Reading a nanobody interface with an ArsR family regulator

The starting design is a nanobody of 119 residues, modelled against an ArsR family transcriptional regulator from Pseudonocardiaceae.

Target sequence, possibly one domain of the protein: MSPYPNALSRRAIAMLKAVGDGRAELRCSCEPDLRVDGLSCCDQNTAHDLARAGLIRAVGVTAVGQWAPAELTDAGHRALGGGFPAAA

Starting nanobody: EVQLVESGGGLVQAGGSLRLSCAASGFTVSSAAMGWYRQAPGKQRVVVASITPDGLGLYANSVKGRFTISRDNAKNTVYLQMNSLKPEDTAVYYCARTRGRGSSRPTSWGQGTQVTVSS

Modelled complex:
Amino acid sequence: MSPYPNALSRRAIAMLKAVGDGRAELRCSCEPDLRVDGLSCCDQNTAHDLARAGLIRAVGVTAVGQWAPAELTDAGHRALGGGFPAAA
Amino acid sequence: EVQLVESGGGLVQAGGSLRLSCAASGFTVSSAAMGWYRQAPGKQRVVVASITPDGLGLYANSVKGRFTISRDNAKNTVYLQMNSLKPEDTAVYYCARTRGRGSSRPTSWGQGTQVTVSS
């Protein structure tokens, strides 16, 4: 379930797509930052909201401050609104 | 043929602003990841900003909050708005098309435009 019914910003959608492409990482912290191809997004508040809403998550996180691959959750796939849900 | 032509460089005082433009031909800028790189004297060329095909702007930490990458698909042009410029931003700035995965080497470069920031 998306915390953004019908209101996902273009930036949020672009972030979700970048995560779905396998190019993104999340920093291990209570407010995980997002980077894509090793570069930081300018709007980390949107990235934090996506993580807090359970749309994206880190894979294999081990230590605070370390970056881990990011992936879409099932909710993240559904939030793209036409994406192919993992449960197919 | 792919061509990238940078413009908008110049001399500016610290704290000032410049807007760089990169006019592209031979491909559509929204079909590829596009980036801005810079090379200071005696240093390697490094990425400072990138824009994904979906329009997500991405930045090196040294410029985040001061630089904004954007594009105008109708003009097939990529921009770099540079604000709060510092002397350490002095470099030749290059527009580049990338493969869009990882920190892969860009496939095409422009000729570069000089940005000089005086104190």
């Amino acid at each position: 379930m998306s915390p953004y019914p019908n209101a996902l910003s273009r930036r949020a959608i672009a972030m979700l797509k970048a995560v779905g492409d396998g190019r993104a990482e999340l920093r291990c912290s209570c407010e995980p930052d997002l980077r894509v191809d090793g570069l930081s997004c300018c709007d980390q508040n949107t990235a934090h909201d996506l993580a807090r809403a359970g749309l994206i998550r880190a894979v294999g996180v081990t230590a605070v401050g370390q970056w881990a691959p990011a992936e879409l959750t099932d909710a993240g796939h559904r939030a793209l609104g036409g994406g192919f849900p993992a449960a197919a | 043929e792919v061509q990238l032509v940078e413009s908008g460089g110049g001399l500016v005082q610290a704290g000032g602003s410049l807007r760089l433009s990169c006019a592209a031909s031979g491909f559509t800028v929204s079909s590829a990841a596009m980036g801005w790189y810079r090379q200071a004297p005696g240093k390697q060329r490094v990425v400072v900003a990138s824009i994904t095909p979906d329009g997500l702007g991405l930045y090196a930490n040294s410029v985040k909050g001061r630089f904004t990458i954007s594009r105008d698909n109708a003009k097939n042009t990529v921009y770099l708005q540079m604000n709060s410029l510092k002397p350490e931003d002095t470099a030749v700035y290059y527009c580049a098309r990338t493969r869009g995965r990882g920190s892969s080497r860009p496939t095409s470069w422009g000729q570069g435009t000089q940005v000089t920031v005086s104190s």

All structures and outcomes here are computed predictions, with no experiment behind them. Residues are numbered sequentially along each chain, without an antibody numbering scheme.

The nanobody leans on its second binding loop, CDR2. There, Asp54 and Leu56 meet a target helix, Leu58 lies against the target's strands, and Tyr59 pairs its backbone with that of target Ser40. From the binder's framework, Val47 touches target Leu39, while Asn61 and Lys64 hydrogen-bond to target Ser40 and Cys41, respectively. In the third loop, CDR3, the backbones of Gly100 and Gly102 hydrogen-bond to target Arg23 and Asp37.

Q: The binder's Asp54 touches target Ala14 and forms a salt bridge with Lys17, while Leu58 rests on target Val36, Leu39 and Cys41. What happens with serine in place of Asp54 and aspartate in place of Leu58?

A: The pair is predicted to weaken binding greatly, and the parent sequence stays. No reliable pose emerges. Burying a charge in a hydrophobic patch is a likely cost, though the two changes are not separated.

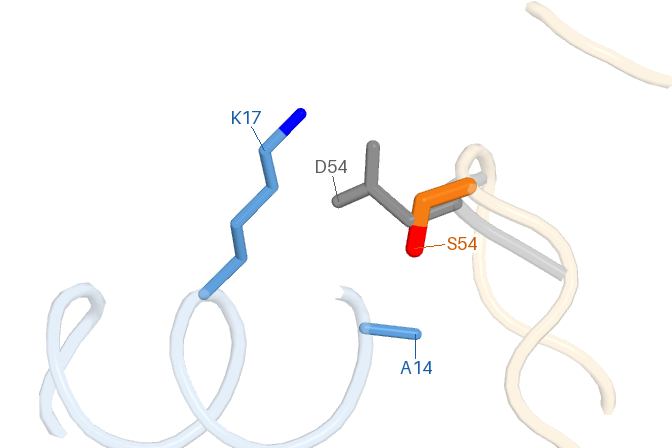
Serine in place of Asp54, laid onto the parent's pose, with the old side chain gray, the new one orange, and target Ala14 and Lys17 blue. Each close-up shows one of several predicted models, with close polar atoms joined by dashes; the description keeps to bonds found in a majority of the models.

Q: The binder's Ser103 and Ser104 have no steady hold on the target. What about valine in place of Ser103 and arginine in place of Ser104?

A: This variant is predicted to strengthen binding and becomes the parent sequence. The Val103 backbone hydrogen-bonds to target Asp37, which Arg104 grazes, while binder Gly100 loses its bond to target Arg23. The loop may settle better with a positive charge near the aspartate, but neither change can claim the gain alone.

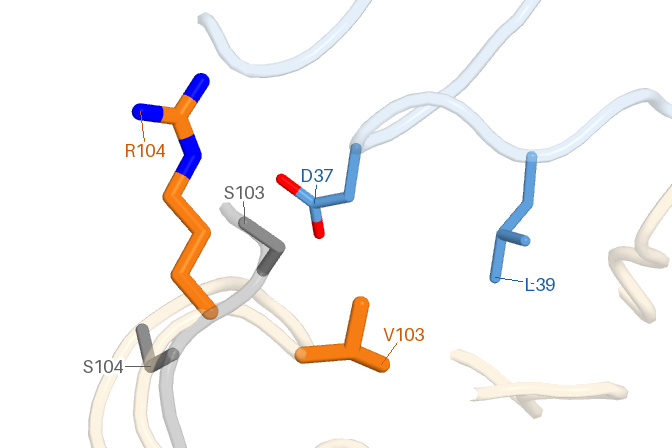
Valine in place of Ser103 and arginine in place of Ser104, with target Asp37 and Leu39.

Q: How does tryptophan fare in place of Leu58, the binder residue covering target Val36, Leu39 and Cys41?

A: It is predicted to be severely damaging and is dropped. The nanobody can no longer be placed with confidence, suggesting that this hydrophobic patch lacks room for so large a ring.

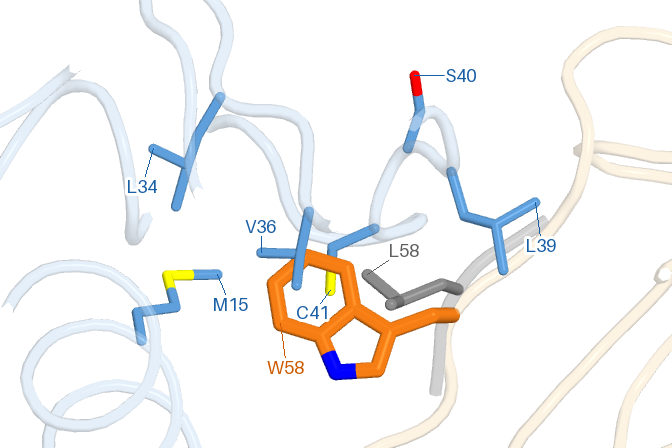
Tryptophan in place of Leu58, with target residues including Val36, Leu39 and Cys41.

Q: In the parent sequence, Leu56 contacts target Ala14, Met15 and Cys41, and Arg101 lies against target Asp21 and Arg23. What follows from isoleucine in place of Leu56 and histidine in place of Arg101?

A: Predicted binding diminishes sharply, so neither is kept. There is no dependable pose to inspect. Isoleucine branches closer to the backbone and may fit poorly, or histidine may lack arginine's reach.

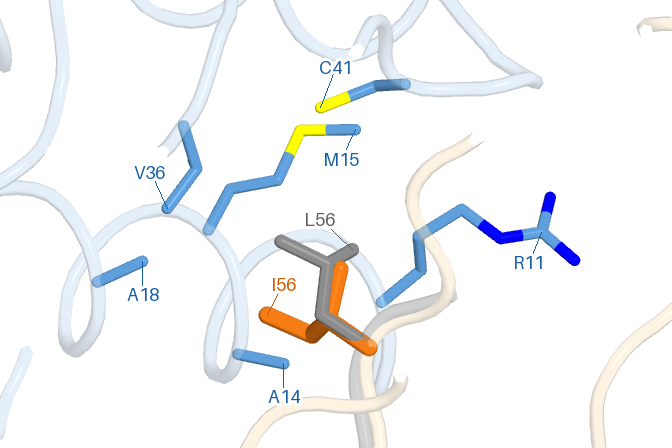
Isoleucine in place of Leu56, laid onto the parent's pose, with target residues including Ala14, Met15 and Cys41.

Q: Suppose the binder has valine in place of Leu58, on the target's strands, and alanine in place of Arg101, beside target Asp21 and Arg23. How do shorter side chains do?

A: They are predicted to weaken binding, and the parent sequence stands. Val58 keeps leucine's partners and adds target Ser40. Ala101 loses target Asp21 but gains a backbone hydrogen bond to Asp37. Looser packing or the lost aspartate contact could be responsible.

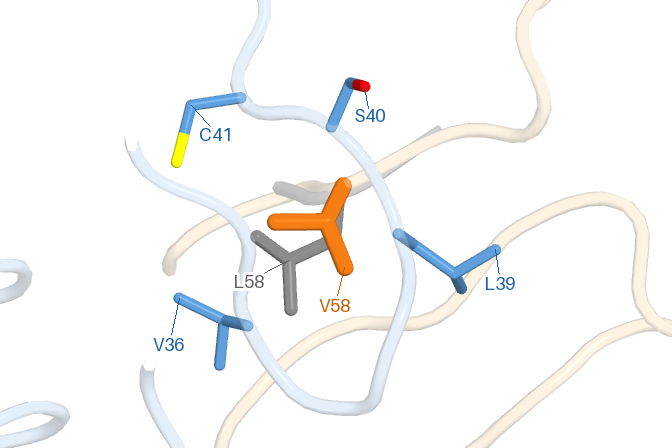
Valine in place of Leu58, with target Val36, Leu39, Ser40 and Cys41.

Q: The binder's Gly102 now only brushes target Arg23 and Asp37. What does serine in place of Gly102 do?

A: The change is predicted to be tolerated, with no gain to carry forward. Serine makes the same faint contacts, so there seems to be room for a small side chain but little for it to do.

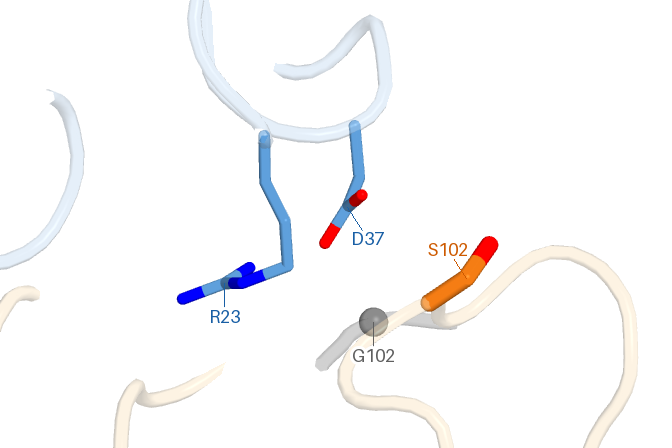
Serine in place of Gly102, with target Arg23 and Asp37.

Q: What about leucine in place of Asp54, the salt bridge partner of target Lys17, together with tryptophan in place of Gly102, near target Arg23 and Asp37?

A: This variant is predicted to diminish binding greatly and is set aside. Its placement is uncertain. Leucine cannot form the salt bridge, but tryptophan could also crowd or reshape CDR3, so the loss does not show that the bridge is needed.

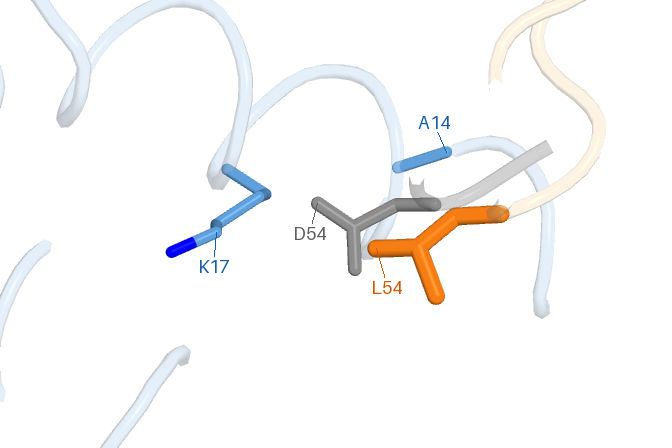
Leucine in place of Asp54, with target Ala14 and Lys17.

Q: The binder's Tyr59 shares a backbone hydrogen bond with target Ser40 and leans on Cys42. What comes of asparagine in place of Tyr59?

A: Predicted binding is about the same, and tyrosine stays. The backbone bond survives, but the Cys42 contact goes. Binder Lys64 loses contacts with target Cys41 and Cys42, and Asp54 packs less against target Lys17. A new backbone bond between binder Gly57 and target Cys42 may offset these losses.

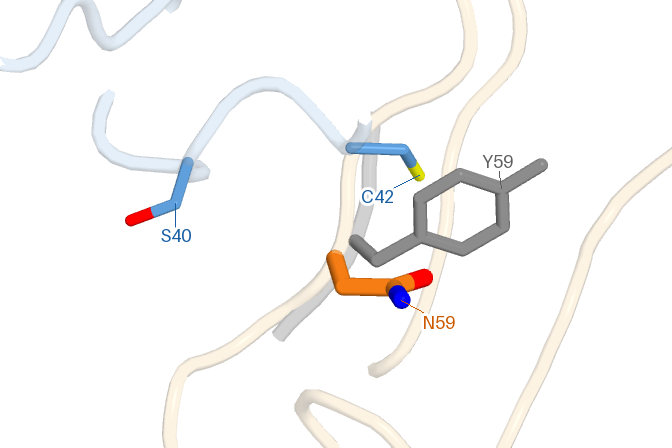
Asparagine in place of Tyr59, with target Ser40 and Cys42.

Q: The binder's Leu56 sits between the target helix and Cys41, and Arg101 meets target Asp21 and Arg23. What if tryptophan stands in place of each?

A: The result is predicted to be highly damaging, and the parent sequence is retained. No convincing complex forms in the model. Crowding at position 56 is plausible, though either ring could be at fault.

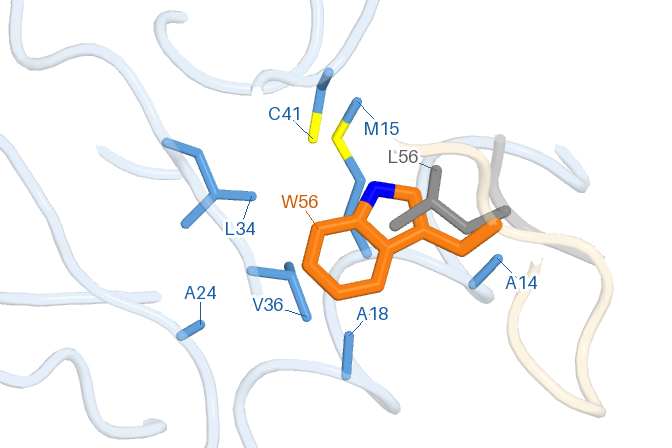
Tryptophan in place of Leu56, laid onto the parent's pose, with target residues including Ala14, Met15 and Cys41.

Q: The binder's Ser50 grazes target Leu39, part of the patch under Leu58. How does a variant with asparagine in place of Ser50 and isoleucine in place of Leu58 compare?

A: It is predicted to weaken binding and is not kept. Asn50 still only grazes Leu39, and Ile58 reaches leucine's partners plus target Ser40. Binder Asp54 and Lys64 lose packing against target Lys17 and Cys42, respectively, perhaps because the altered shapes shift the nanobody.

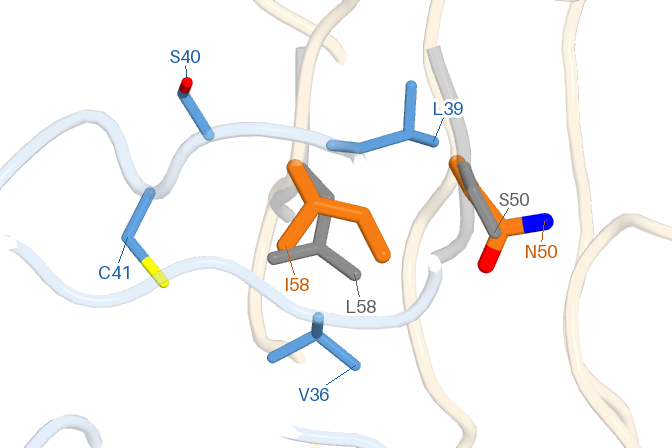
Isoleucine in place of Leu58 and asparagine in place of Ser50, with target Val36, Leu39, Ser40 and Cys41.

Q: Consider phenylalanine in place of Ser50, at the edge of target Leu39, and lysine in place of Leu56, against target Ala14, Met15 and Cys41. What is the effect?

A: Binding is predicted to weaken drastically, and both are discarded. With no trustworthy pose, the cause can only be inferred: lysine brings charge into nonpolar surroundings, and phenylalanine may overfill serine's space.

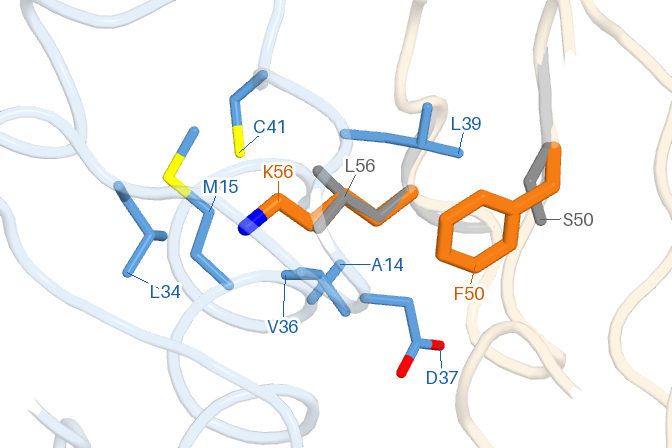
Lysine in place of Leu56 and phenylalanine in place of Ser50, laid onto the parent's pose, with target residues including Met15, Leu39 and Cys41.

Q: The binder's Asp54 and Leu56 both touch Ala14 on the target helix. What happens with proline in place of Asp54 and arginine in place of Leu56?

A: Together they are predicted to diminish binding steeply, leaving the parent sequence in place. The model settles on no clear arrangement. Proline may distort the CDR2 turn, and arginine probably suits leucine's hydrophobic site poorly.

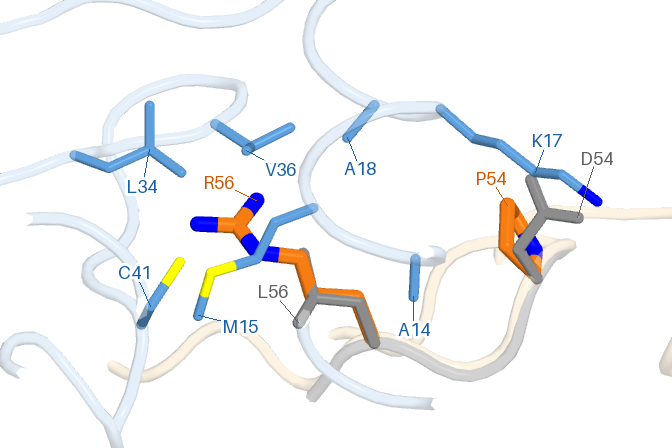
Arginine in place of Leu56 and proline in place of Asp54, laid onto the parent's pose, with target residues including Ala14, Met15 and Lys17.

Q: What does proline do in place of Ser50, the binder residue just within reach of target Leu39?

A: It is predicted to be damaging, so serine remains. Pro50 sits more fully against Leu39, but binder Lys64 loses its hydrogen bond to target Cys41 and its contact with Cys42. Proline lacks a backbone amide hydrogen and may disturb the strand leading into CDR2.

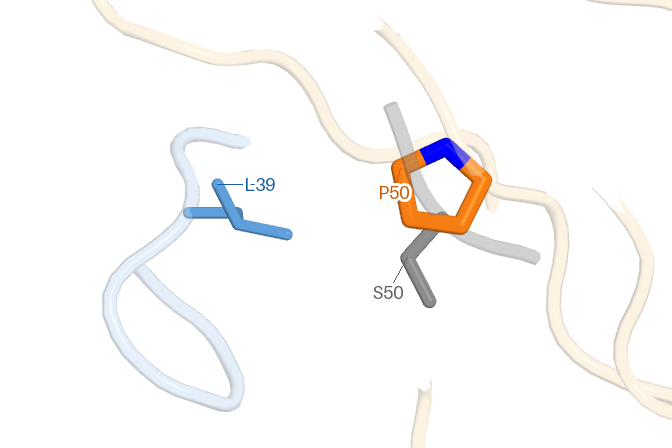
Proline in place of Ser50, with target Leu39.

Q: How does the binder fare with tryptophan in place of Tyr59, which bonds to the backbone of target Ser40 and touches Cys42?

A: This change is predicted to boost binding greatly, and it enters the parent sequence. Trp59 keeps the backbone bond and lies against both Ser40 and Cys42, while binder Gly57 gains a backbone bond to Cys42. The broader ring may seat CDR2 more snugly. That apparently outweighs the loss of hydrogen bonds from binder Asn61 and Lys64, and of Asp54's packing against target Lys17.

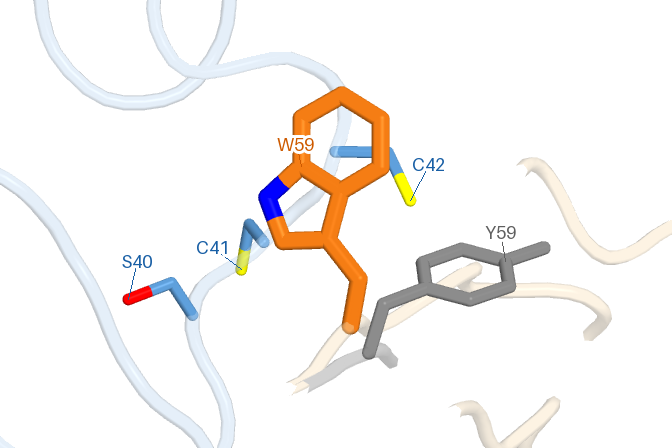
Tryptophan in place of Tyr59, with target Ser40, Cys41 and Cys42.

Q: The binder's Ala33 has no consistent target contact, and Gly57 meets target Cys42 through its backbone. What about serine in place of Ala33 and glutamate in place of Gly57?

A: The pair is predicted to be advantageous, and both are carried forward. Glu57 keeps the backbone bond, rests against Cys42 and forms a salt bridge with target Arg11, while Ser33 skims target Arg23. The new charge pair is a plausible source of the gain, although no variant isolates it.

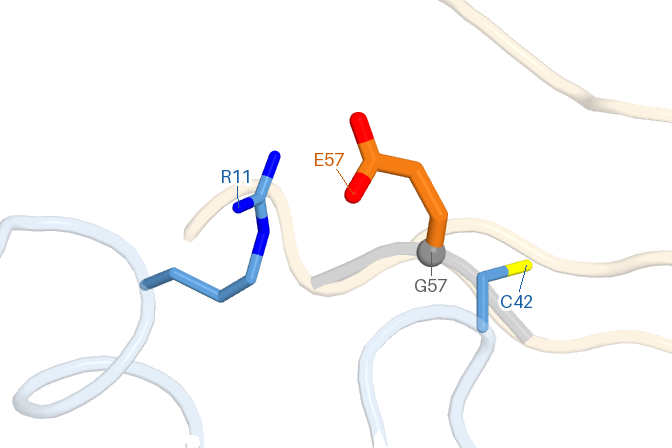
Glutamate in place of Gly57, with target Arg11 and Cys42.

Q: In this parent sequence, Trp59 still covers target Ser40 and Cys42. With Glu57 present, what does tyrosine in place of Trp59 do?

A: The reversal is predicted to weaken binding greatly, so tryptophan stays. Tyrosine keeps the backbone bond but loses the packing against Ser40. Although binder Lys64 regains its bond to target Cys41, Glu57 loses its salt bridge, suggesting that tryptophan helps position the loop.

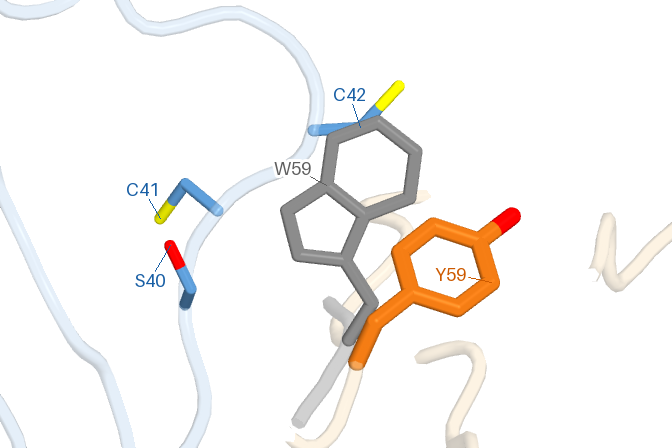
Tyrosine in place of Trp59, with target Ser40, Cys41 and Cys42.

Q: What if tyrosine in place of Trp59, over target Ser40 and Cys42, comes with serine in place of Gly102, which lightly touches target Asp37?

A: Predicted binding again diminishes sharply, and the variant is dropped. Ser102 remains marginal. Binder Lys64 gains contacts with target Ser40 and Cys41, but Glu57 loses its salt bridge and its packing against Cys42. Removing tryptophan is probably enough to explain the result.

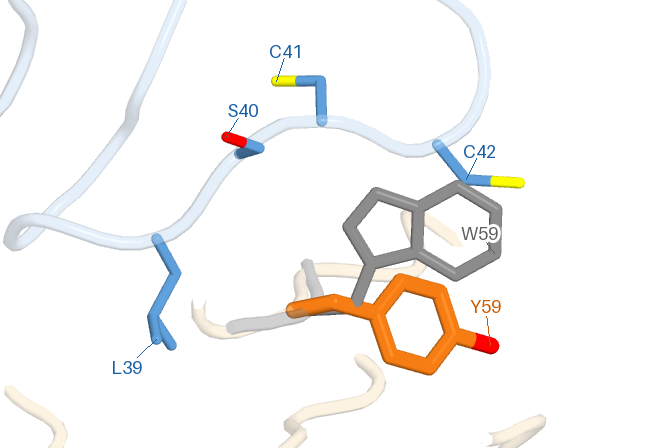
Tyrosine in place of Trp59, with target Leu39, Ser40, Cys41 and Cys42.

Q: The binder's Asp54 still touches target Ala14 and pairs with Lys17, and Gly102 skirts target Asp37. What follows from leucine in place of Asp54 and glutamine in place of Gly102?

A: The pair is predicted to be tolerated, with binding essentially unchanged, and the parent sequence stays. Leu54 lies against Ala14 and Lys17, while Gln102 finds no steady partner. Nonpolar packing may substitute for the salt bridge. This points to Trp102 as the problem in the earlier Leu54 variant, though the parent sequence differs too.

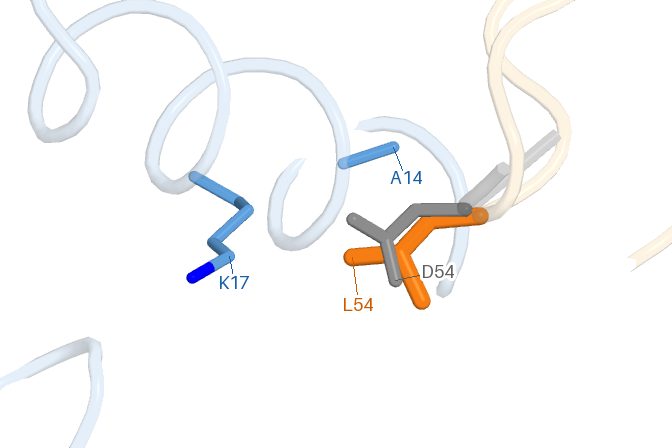
Leucine in place of Asp54, with target Ala14 and Lys17.

Q: What is the effect of valine in place of Trp59, the binder residue spanning target Ser40 and Cys42?

A: Valine is predicted to weaken binding and is not adopted. It keeps the backbone bond and the Cys42 contact but loses the packing against Ser40, a likely cost. The drop is smaller than with tyrosine, so side chain size alone does not explain this position.

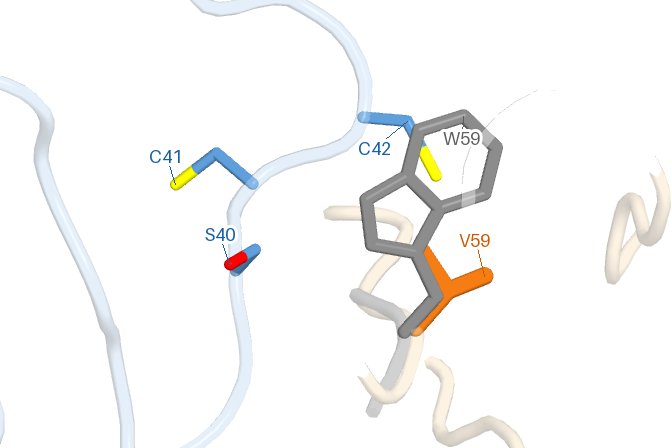
Valine in place of Trp59, with target Ser40, Cys41 and Cys42.

The best design overall has serine in place of Ala33, glutamate in place of Gly57, tryptophan in place of Tyr59, valine in place of Ser103 and arginine in place of Ser104. Its interface is modelled with confidence, and it is predicted to bind far more strongly than the starting design.

Final nanobody: EVQLVESGGGLVQAGGSLRLSCAASGFTVSSASMGWYRQAPGKQRVVVASITPDGLELWANSVKGRFTISRDNAKNTVYLQMNSLKPEDTAVYYCARTRGRGVRRPTSWGQGTQVTVSS

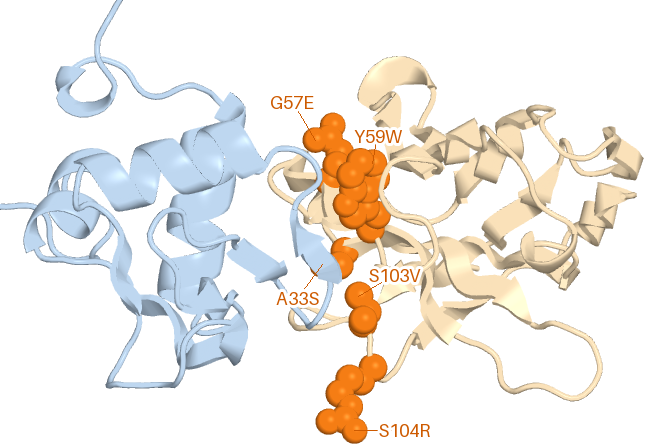
The whole final complex, with the target pale blue, the binder pale orange, and side chains that differ from the start as orange spheres.

Against this target, the predictions favor an interface carried by binder positions 56 to 59. Leucine suits position 56, against target Ala14, Met15, Val36 and Cys41, and position 58, against target Val36, Leu39 and Cys41. Positions 57 and 59 pair their backbones with target Cys42 and Ser40. Tryptophan at 59 is the clearest single gain, and glutamate at 57, favored together with Ser33, reaches target Arg11.

Around that core, the predictions favor Val103 and Arg104 as a pair, with binder Val47 and Val103 against target Leu39 and binder Arg101 against target Arg23. Position 54 can hold aspartate or, in the final setting, leucine, and position 102 tolerates serine or glutamine in the variants tried.

The predictions disfavor proline at 50 and tryptophan at 58. They also disfavor every other variant that replaces Leu56 or Leu58, whether with charge, bulk or different branching, though each of those carries a second change that may share the blame.